# A minibinder for a GyrI-like domain-containing protein

The target is a GyrI-like domain-containing protein from Gammaproteobacteria.

Target sequence: MKPVSIEAIQVHGLVVRTRNVDEMNPETSKIAPLWQQFWQDVAPLLDEQKSQVYGVYYDYESDASGEFNVMAGTDFLTNDNASLKPVTIEKGNYLVFVGKGDMPQTVINTWADIWAYFSADNCEYQRAYTTDFELWKGGDEVHIHIAVK

Starting binder sequence: SRELVRRFFRRFFPNPEESYEELQELYEEVEDAAEDTGDPEEKLRLQLILFLIRAFIGMFGFVLSD

Predicted complex (target, then binder):
Amino acid sequence: MKPVSIEAIQVHGLVVRTRNVDEMNPETSKIAPLWQQFWQDVAPLLDEQKSQVYGVYYDYESDASGEFNVMAGTDFLTNDNASLKPVTIEKGNYLVFVGKGDMPQTVINTWADIWAYFSADNCEYQRAYTTDFELWKGGDEVHIHIAVK
Amino acid sequence: SRELVRRFFRRFFPNPEESYEELQELYEEVEDAAEDTGDPEEKLRLQLILFLIRAFIGMFGFVLSD
């Protein structure tokens, strides 16, 4: 598996700031309500032909164990919405984990593979913790991009 | 409208009713595995997987509800 170079990508969306330990508790979880809000408020503003759906992880306090931002967003809106925040997915090198199969099981399995990959004692790459992102391709395919040094 | 949201949702999740039922079964399987493991690192990873499953169950329930 080799990193690929990716140019910067502009995304707009809804944002929460969270940490993994809070996400493991349904009473403090923020990512699930974020996506529910996305489907309610943002999805009607999307263009079926032009808009892609992104999950963006950024502004890491430290590593995956600290606080970070999560955006549920898109690269194209049919009109301006002042309540949506911008983020730039940083130009850089990324390992791209491609999930293909039944949804949403494929997204779950792809994240499980990512966590196992980077937890291995002999892992070849170090995470950069700049911007990480999911690109939802639709149908049976998702690409999860993990920034590496 | 809810019809437009559901149509756009199906572009990413073509069979959401079937997936919703399967997620509930998967949740129980992973929950049992997390309870049974003696390895703290495996338990943590399974708990993160449970979080993802709960997030999808919540999202599908929201989109599919009347």
């Amino acid at each position: 598996m080799k990193p690929v170079s990716i140019e910067a990508i502009q995304v707009h969306g809804l944002v929460v700031r969270t940490r993994n330990v809070d996400e493991m508790n349904p009473e403090t979880s923020k990512i699930a309500p974020l996506w529910q809000q996305f489907w309610q408020d943002v999805a009607p503003l999307l263009d079926e032909q032009k808009s892609q759906v992104y999950g963006v992880y950024y502004d890491y306090e430290s590593d995956a164990s600290g606080e970070f931002n999560v955006m549920a967003g898109t690269d194209f809106l049919t009109n301006d919405n002042a309540s949506l925040k911008p983020v730039t997915i940083e130009k850089g090198n990324y390992l791209v984990f491609v999930g293909k199969g039944d949804m949403p099981q494929t997204v779950i399995n792809t994240w499980a593979d990512i966590w196992a990959y980077f937890s291995a004692d002999n892992c070849e790459y170090q995470r950069a913790y700049t911007t990480d992102f999911e690109l939802w391709k639709g149908g049976d395919e998702v690409h999860i991009h993990i920034a590496v040094k | 409208s809810r019809e437009l949201v559901r149509r756009f949702f199906r572009r990413f999740f073509p069979n959401p009713e079937e997936s919703y039922e399967e997620l509930q079964e998967l949740y129980e399987e992973v929950e049992d595995a997390a309870e049974d493991t003696g390895d703290p690192e495996e338990k943590l990873r399974l708990q993160l997987i449970l979080f993802l499953i709960r997030a999808f169950i919540g999202m599908f329930g929201f989109v599919l509800s009347d």

Every structure and effect described here is a prediction, and none rests on a binding measurement.

## The binder's first helix and adjoining loop

The replacement F12->M, in the binder's first helix, is expected to hurt. The phenylalanine lies against target W39, V53, W136 and G138, and methionine reaches all of these except G138. A flexible chain probably fills this tryptophan-lined site less well than a flat ring. The starting design remains the parent, the best so far and the basis for the next design.

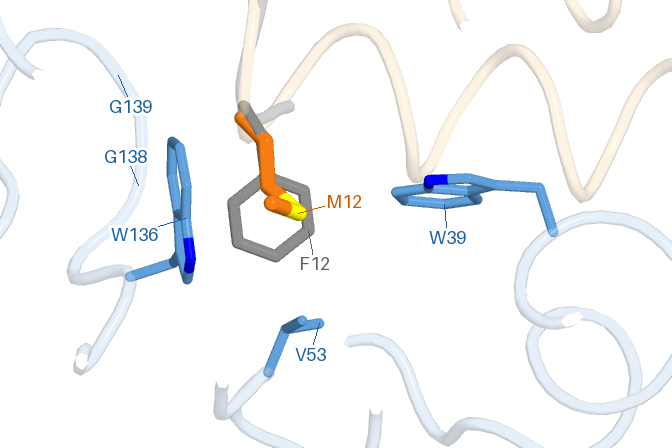
F12->M beside target W39, V53, W136 and G138, with the old side chain gray, the new one orange and target residues blue. Here and below, any dashes link polar atoms that lie close in one sampled model; the discussion ignores those that don't recur across predictions.

Together, F12->Y and I53->T are expected to help. Tyrosine keeps an aromatic ring against the same target residues, with no new hydrogen bond to explain the gain. Binder position 53, in the third helix, only grazes target I108 as either isoleucine or threonine. Neither replacement can take the credit alone, and both pass into the new parent.

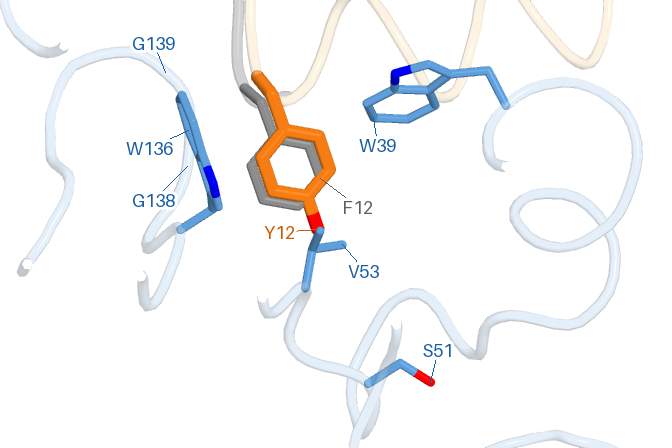
F12->Y among target W39, V53, W136 and G138.

F13->Y, in the loop after the first helix, is expected to make little difference. Either ring rests on target M103, P104 and W136, so the added hydroxyl seems tolerated but finds nothing useful to do. The parent keeps F13.

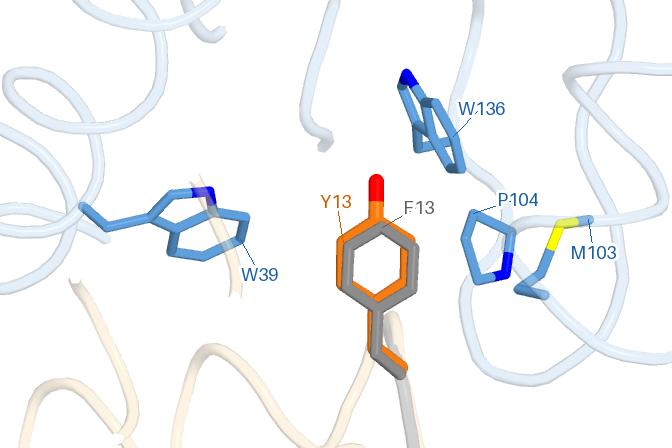
F13->Y with target M103, P104 and W136.

A design pairing V5->Q with G58->N is expected to hurt. In the first helix, glutamine retains the valine's contact with target W39 and extends to Q40. In the third, asparagine preserves the glycine's backbone hydrogen bond to target Q36. Binder R54 does lose touch with target P26, but the contacts offer no clear explanation, and the pair is dropped.

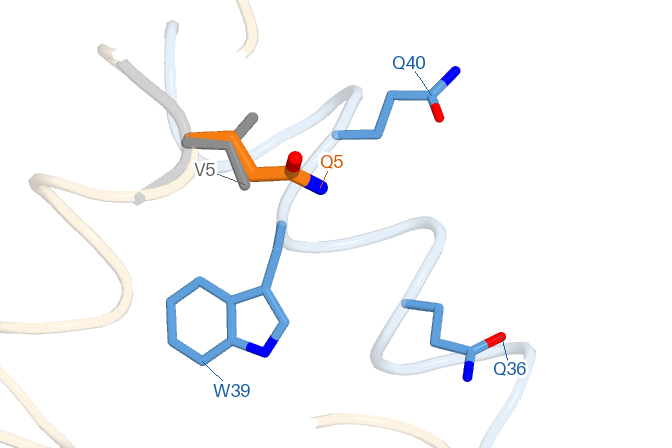
V5->Q near target Q36, W39 and Q40.

R11->E is expected to hurt badly. The arginine, late in the first helix, lies along target E48 and hydrogen-bonds to its backbone. Glutamate gives up both interactions and brings a negative charge close to E48, although the main-chain hydrogen bond with target G139 survives. Repulsion and the loss of a hydrogen-bond donor probably both contribute, and R11 stays.

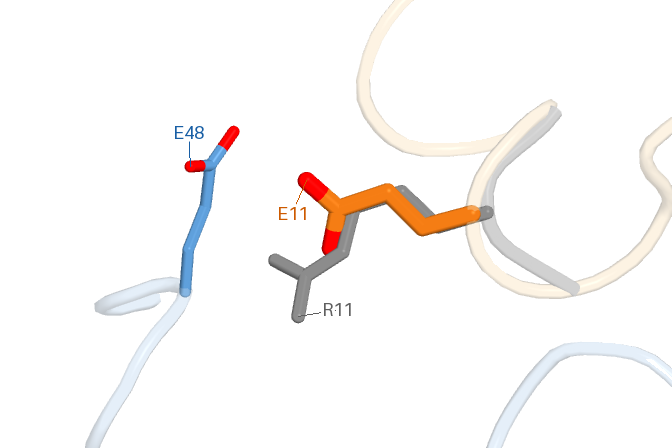
R11->E next to target E48.

A large penalty is expected from P14->S. This loop proline sits against target G139, whereas serine hydrogen-bonds to target D140 through both side chain and backbone. Such bonds may be worth little where water competes for them, and proline may be what holds the loop in shape just after Y12 and F13. The parent retains it.

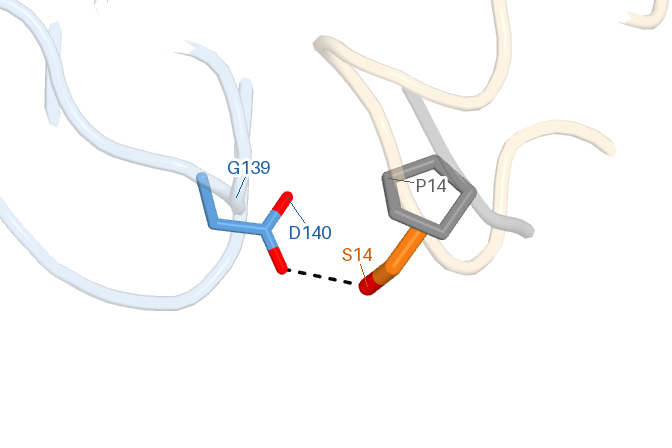
P14->S with target G139 and D140.

## The third helix and its partners in the first

Combining F9->I and L48->M is expected to hurt considerably. Isoleucine still meets target W39 from the first helix, as the phenylalanine did. In the third helix, methionine keeps the leucine's contact with target W115 but trades A112 for M24. Both replacements are hydrophobic, which suggests that shape matters too, though the cost cannot be assigned to either one. Neither is kept.

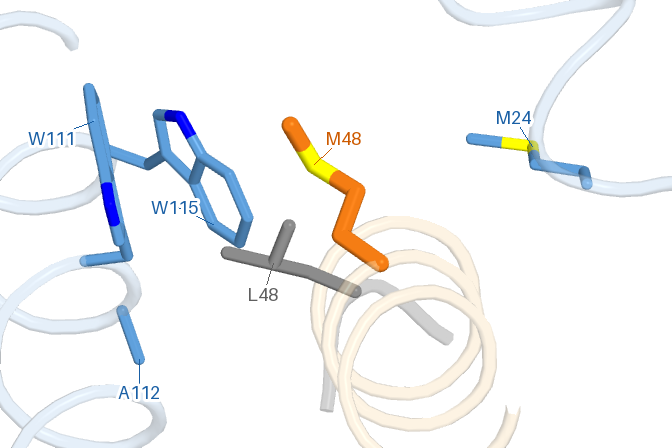
L48->M among target M24, W111, A112 and W115.

L52->Y, midway along the third helix, is expected to hurt a great deal. Leucine fits against I108 and W111 on a target helix, while tyrosine touches only I108. The longer, rigid side chain with its polar tip probably cannot settle into the space that leucine occupies, so L52 remains.

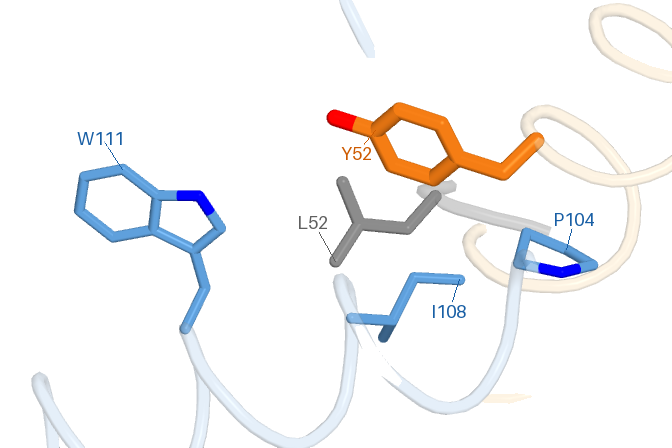
L52->Y beside target P104, I108 and W111.

With R11->Q and F56->W, the design is expected to suffer heavily. Glutamine still lies along target E48 but loses the hydrogen bond to its backbone. Tryptophan, in the third helix, covers target P104, V107 and I108 as phenylalanine did and also reaches W136. The lost bond echoes the glutamate design, but the larger ring could also be crowding its neighbours. The parent is unchanged.

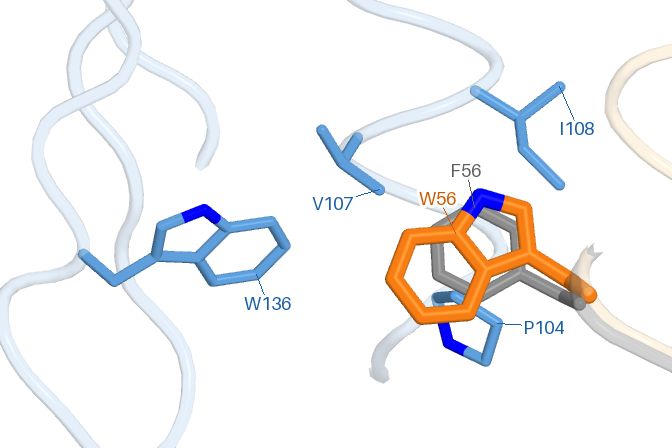
F56->W with target P104, V107, I108 and W136.

M59->G is expected to hurt severely. In the parent, this methionine leans on target W39 from the third helix. With glycine, the binder can no longer be placed on the target with confidence, so there are no new contacts to interpret. Removing the side chain plausibly leaves a cavity while also loosening the helix, and M59 is retained.

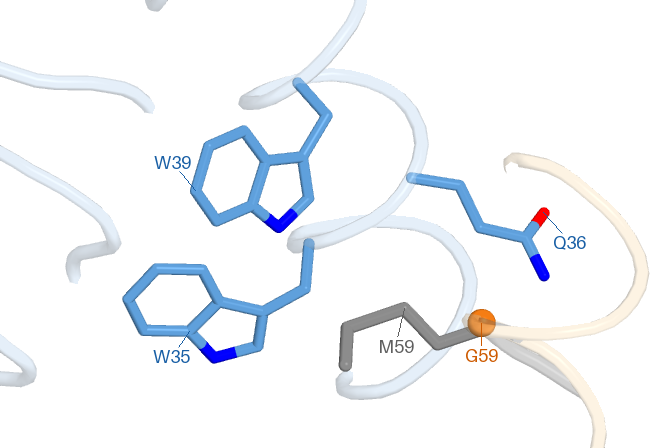
M59->G near target W35, Q36 and W39.

The pair Y12->D and L48->G is also expected to hurt severely. It removes the ring between target W39 and W136, along with the leucine against target A112 and W115, and again no reliable arrangement of the complex emerges. A carboxylate in a hydrophobic site and a glycine within a helix could each be damaging. Both are discarded.

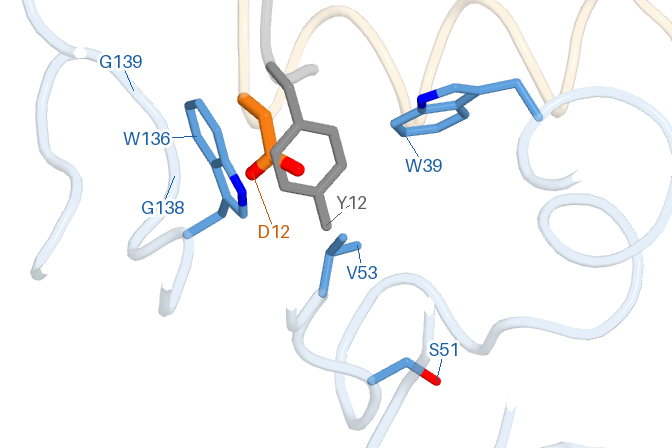
Y12->D at the site formed by target W39, V53, W136 and G138.

On its own, Y12->H is expected to hurt substantially. Histidine holds on to target V53, W136 and G138 but no longer touches W39. Aromatic character alone is evidently insufficient here, perhaps because this smaller, more polar ring cannot span the site. Tyrosine stays.

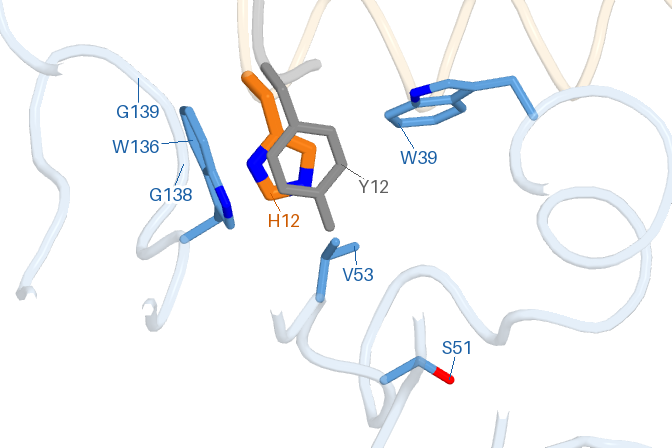
Y12->H among target W39, V53, W136 and G138.

For F56->L, the expected harm is large. Leucine contacts target P104 and I108 but falls short of V107, which the phenylalanine reaches. The patch seems to need the length and broad face of a ring as well as a nonpolar side chain, and the parent keeps F56.

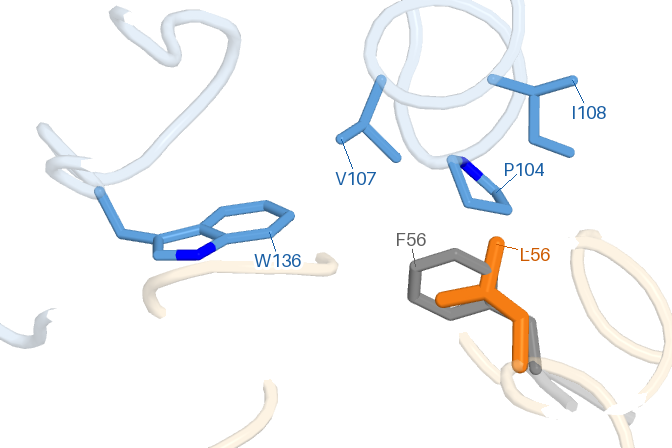
F56->L beside target P104, V107 and I108.

## Around the target's A32 to L46 stretch

F8->R, in the first helix, is expected to help. The phenylalanine makes nonpolar contacts with target W39, A43, L46 and E48. Arginine keeps only the packing against L46, but hydrogen-bonds to the backbone of A43 and L46. This is where a target helix ends and turns into a loop, a setting in which free carbonyls typically suit a guanidinium group.

Farther away, binder R45 gains a salt bridge with target D113 and a hydrogen bond to the A112 backbone, so the benefit may not be wholly local. This design becomes the parent.

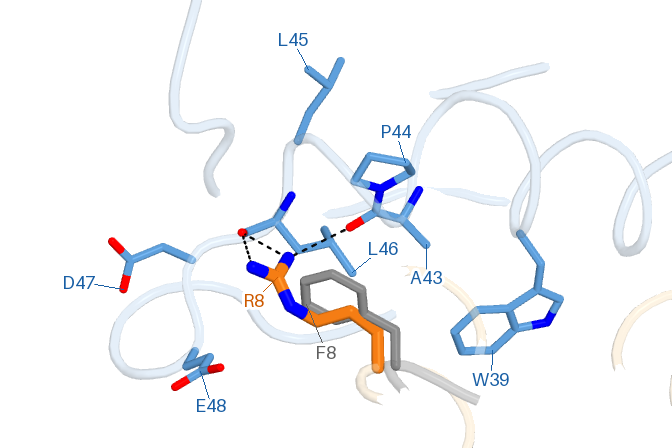
F8->R along target A43, P44, L46 and E48.

A further improvement is expected from A55->K in the third helix. Alanine only brushes target A32, while lysine makes fuller contact. No salt bridge appears for it, so its long aliphatic stem may be the useful part. Elsewhere, binder F51 gains target I31, and binder L44 and R45 settle against target W115, with R45 giving up its recent bonds to A112 and D113. K55 is carried forward.

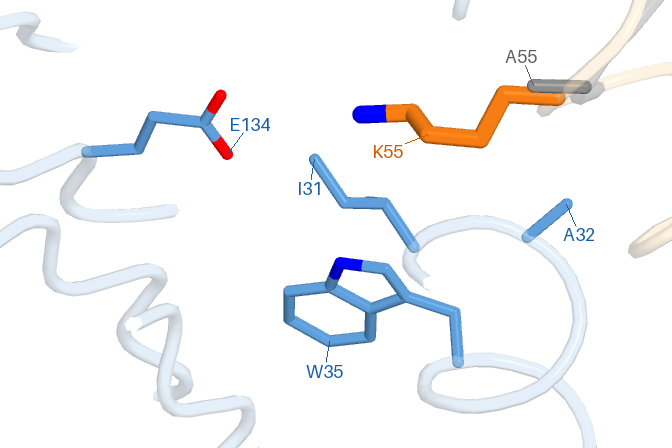
A55->K near target I31, A32, W35 and E134.

Y12->W is expected to hurt markedly. Tryptophan retains all of the tyrosine's partners, adds target L46 and hydrogen-bonds to the backbone of target W136. The contacts therefore do not explain the result, though the bulkier ring may fit only with strain. Taken with methionine and histidine, it suggests a site that suits a ring the size of phenylalanine or tyrosine. Y12 remains.

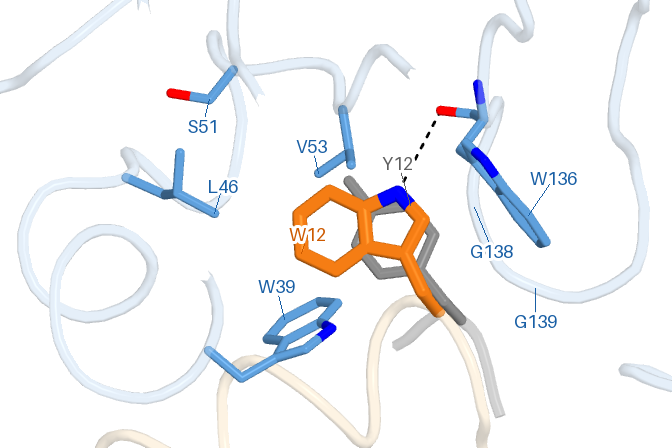
Y12->W with target W39, L46, V53, W136 and G138.

The loop replacement F13->L is expected to hurt. Leucine touches target M103, P104 and W136 just as phenylalanine does, while binder G58 loses its hydrogen bond to target Q36 and binder V63 slips off target W39. Since tyrosine is tolerated here, a flat ring probably covers this surface better than a branched chain. The parent keeps F13.

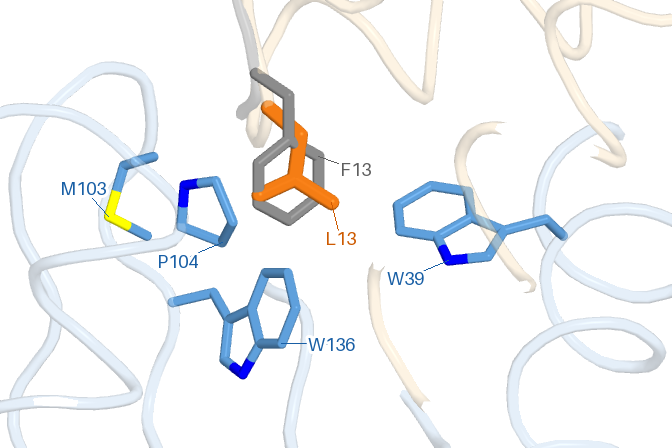
F13->L beside target M103, P104 and W136.

Made together, V5->Q and R45->I are expected to hurt. Glutamine stays against target W39 and hydrogen-bonds to its backbone, but loses the valine's contact with P44. Isoleucine, in the third helix, meets target W115 as the arginine did. Both designs containing Q5 fare worse than their parents, which hints that valine suits this spot, but neither tests it alone. The pair is not adopted.

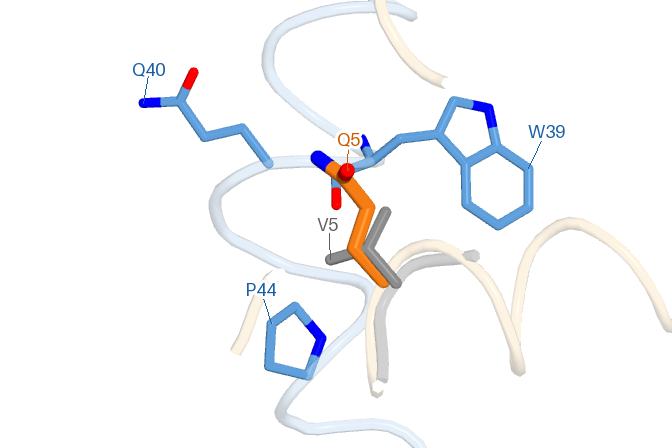
V5->Q near target W39, Q40 and P44.

## The whole interface

The best design carries F8->R, F12->Y, I53->T and A55->K. It is expected to be a large improvement on the start, and its interface is predicted with confidence.

Final binder sequence: SRELVRRRFRRYFPNPEESYEELQELYEEVEDAAEDTGDPEEKLRLQLILFLTRKFIGMFGFVLSD

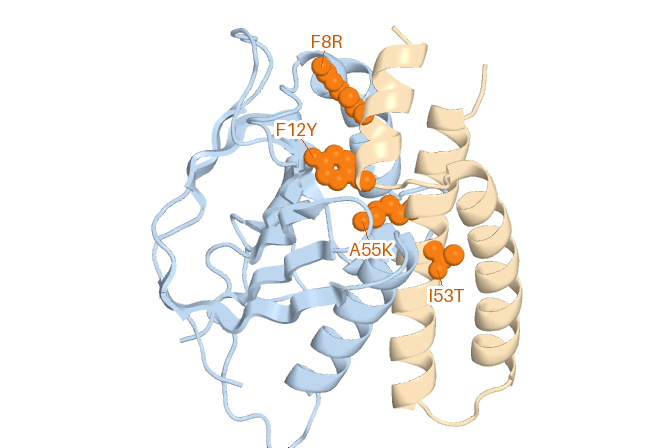
The final complex, with the target pale blue, the binder pale orange and side chains that differ from the start as orange spheres.

The predictions favor a closely fitted hydrophobic centre around target W39, W136 and the helix running from P104 to W115. On the binder, that means tyrosine or phenylalanine at 12 and 13, phenylalanine at 56, leucine at 52 and a substantial nonpolar side chain such as methionine at 59, with proline at 14 in the loop. V5, F9 and L48 are also worth retaining, although they are only ever replaced alongside other residues.

Around that centre, long basic side chains are favored. Binder R8 and R11 offer hydrogen bonds to the target backbone between A43 and E48, and K55 lies against target A32.

The predictions argue against a negative charge at binder position 11, glycine at 59, serine at 14, tyrosine at 52 and leucine in place of the rings at 13 or 56. Position 12 disfavors methionine, histidine and tryptophan alike. As S14 and W12 show, an extra hydrogen bond or a wider set of contacts does not by itself make a better predicted binder.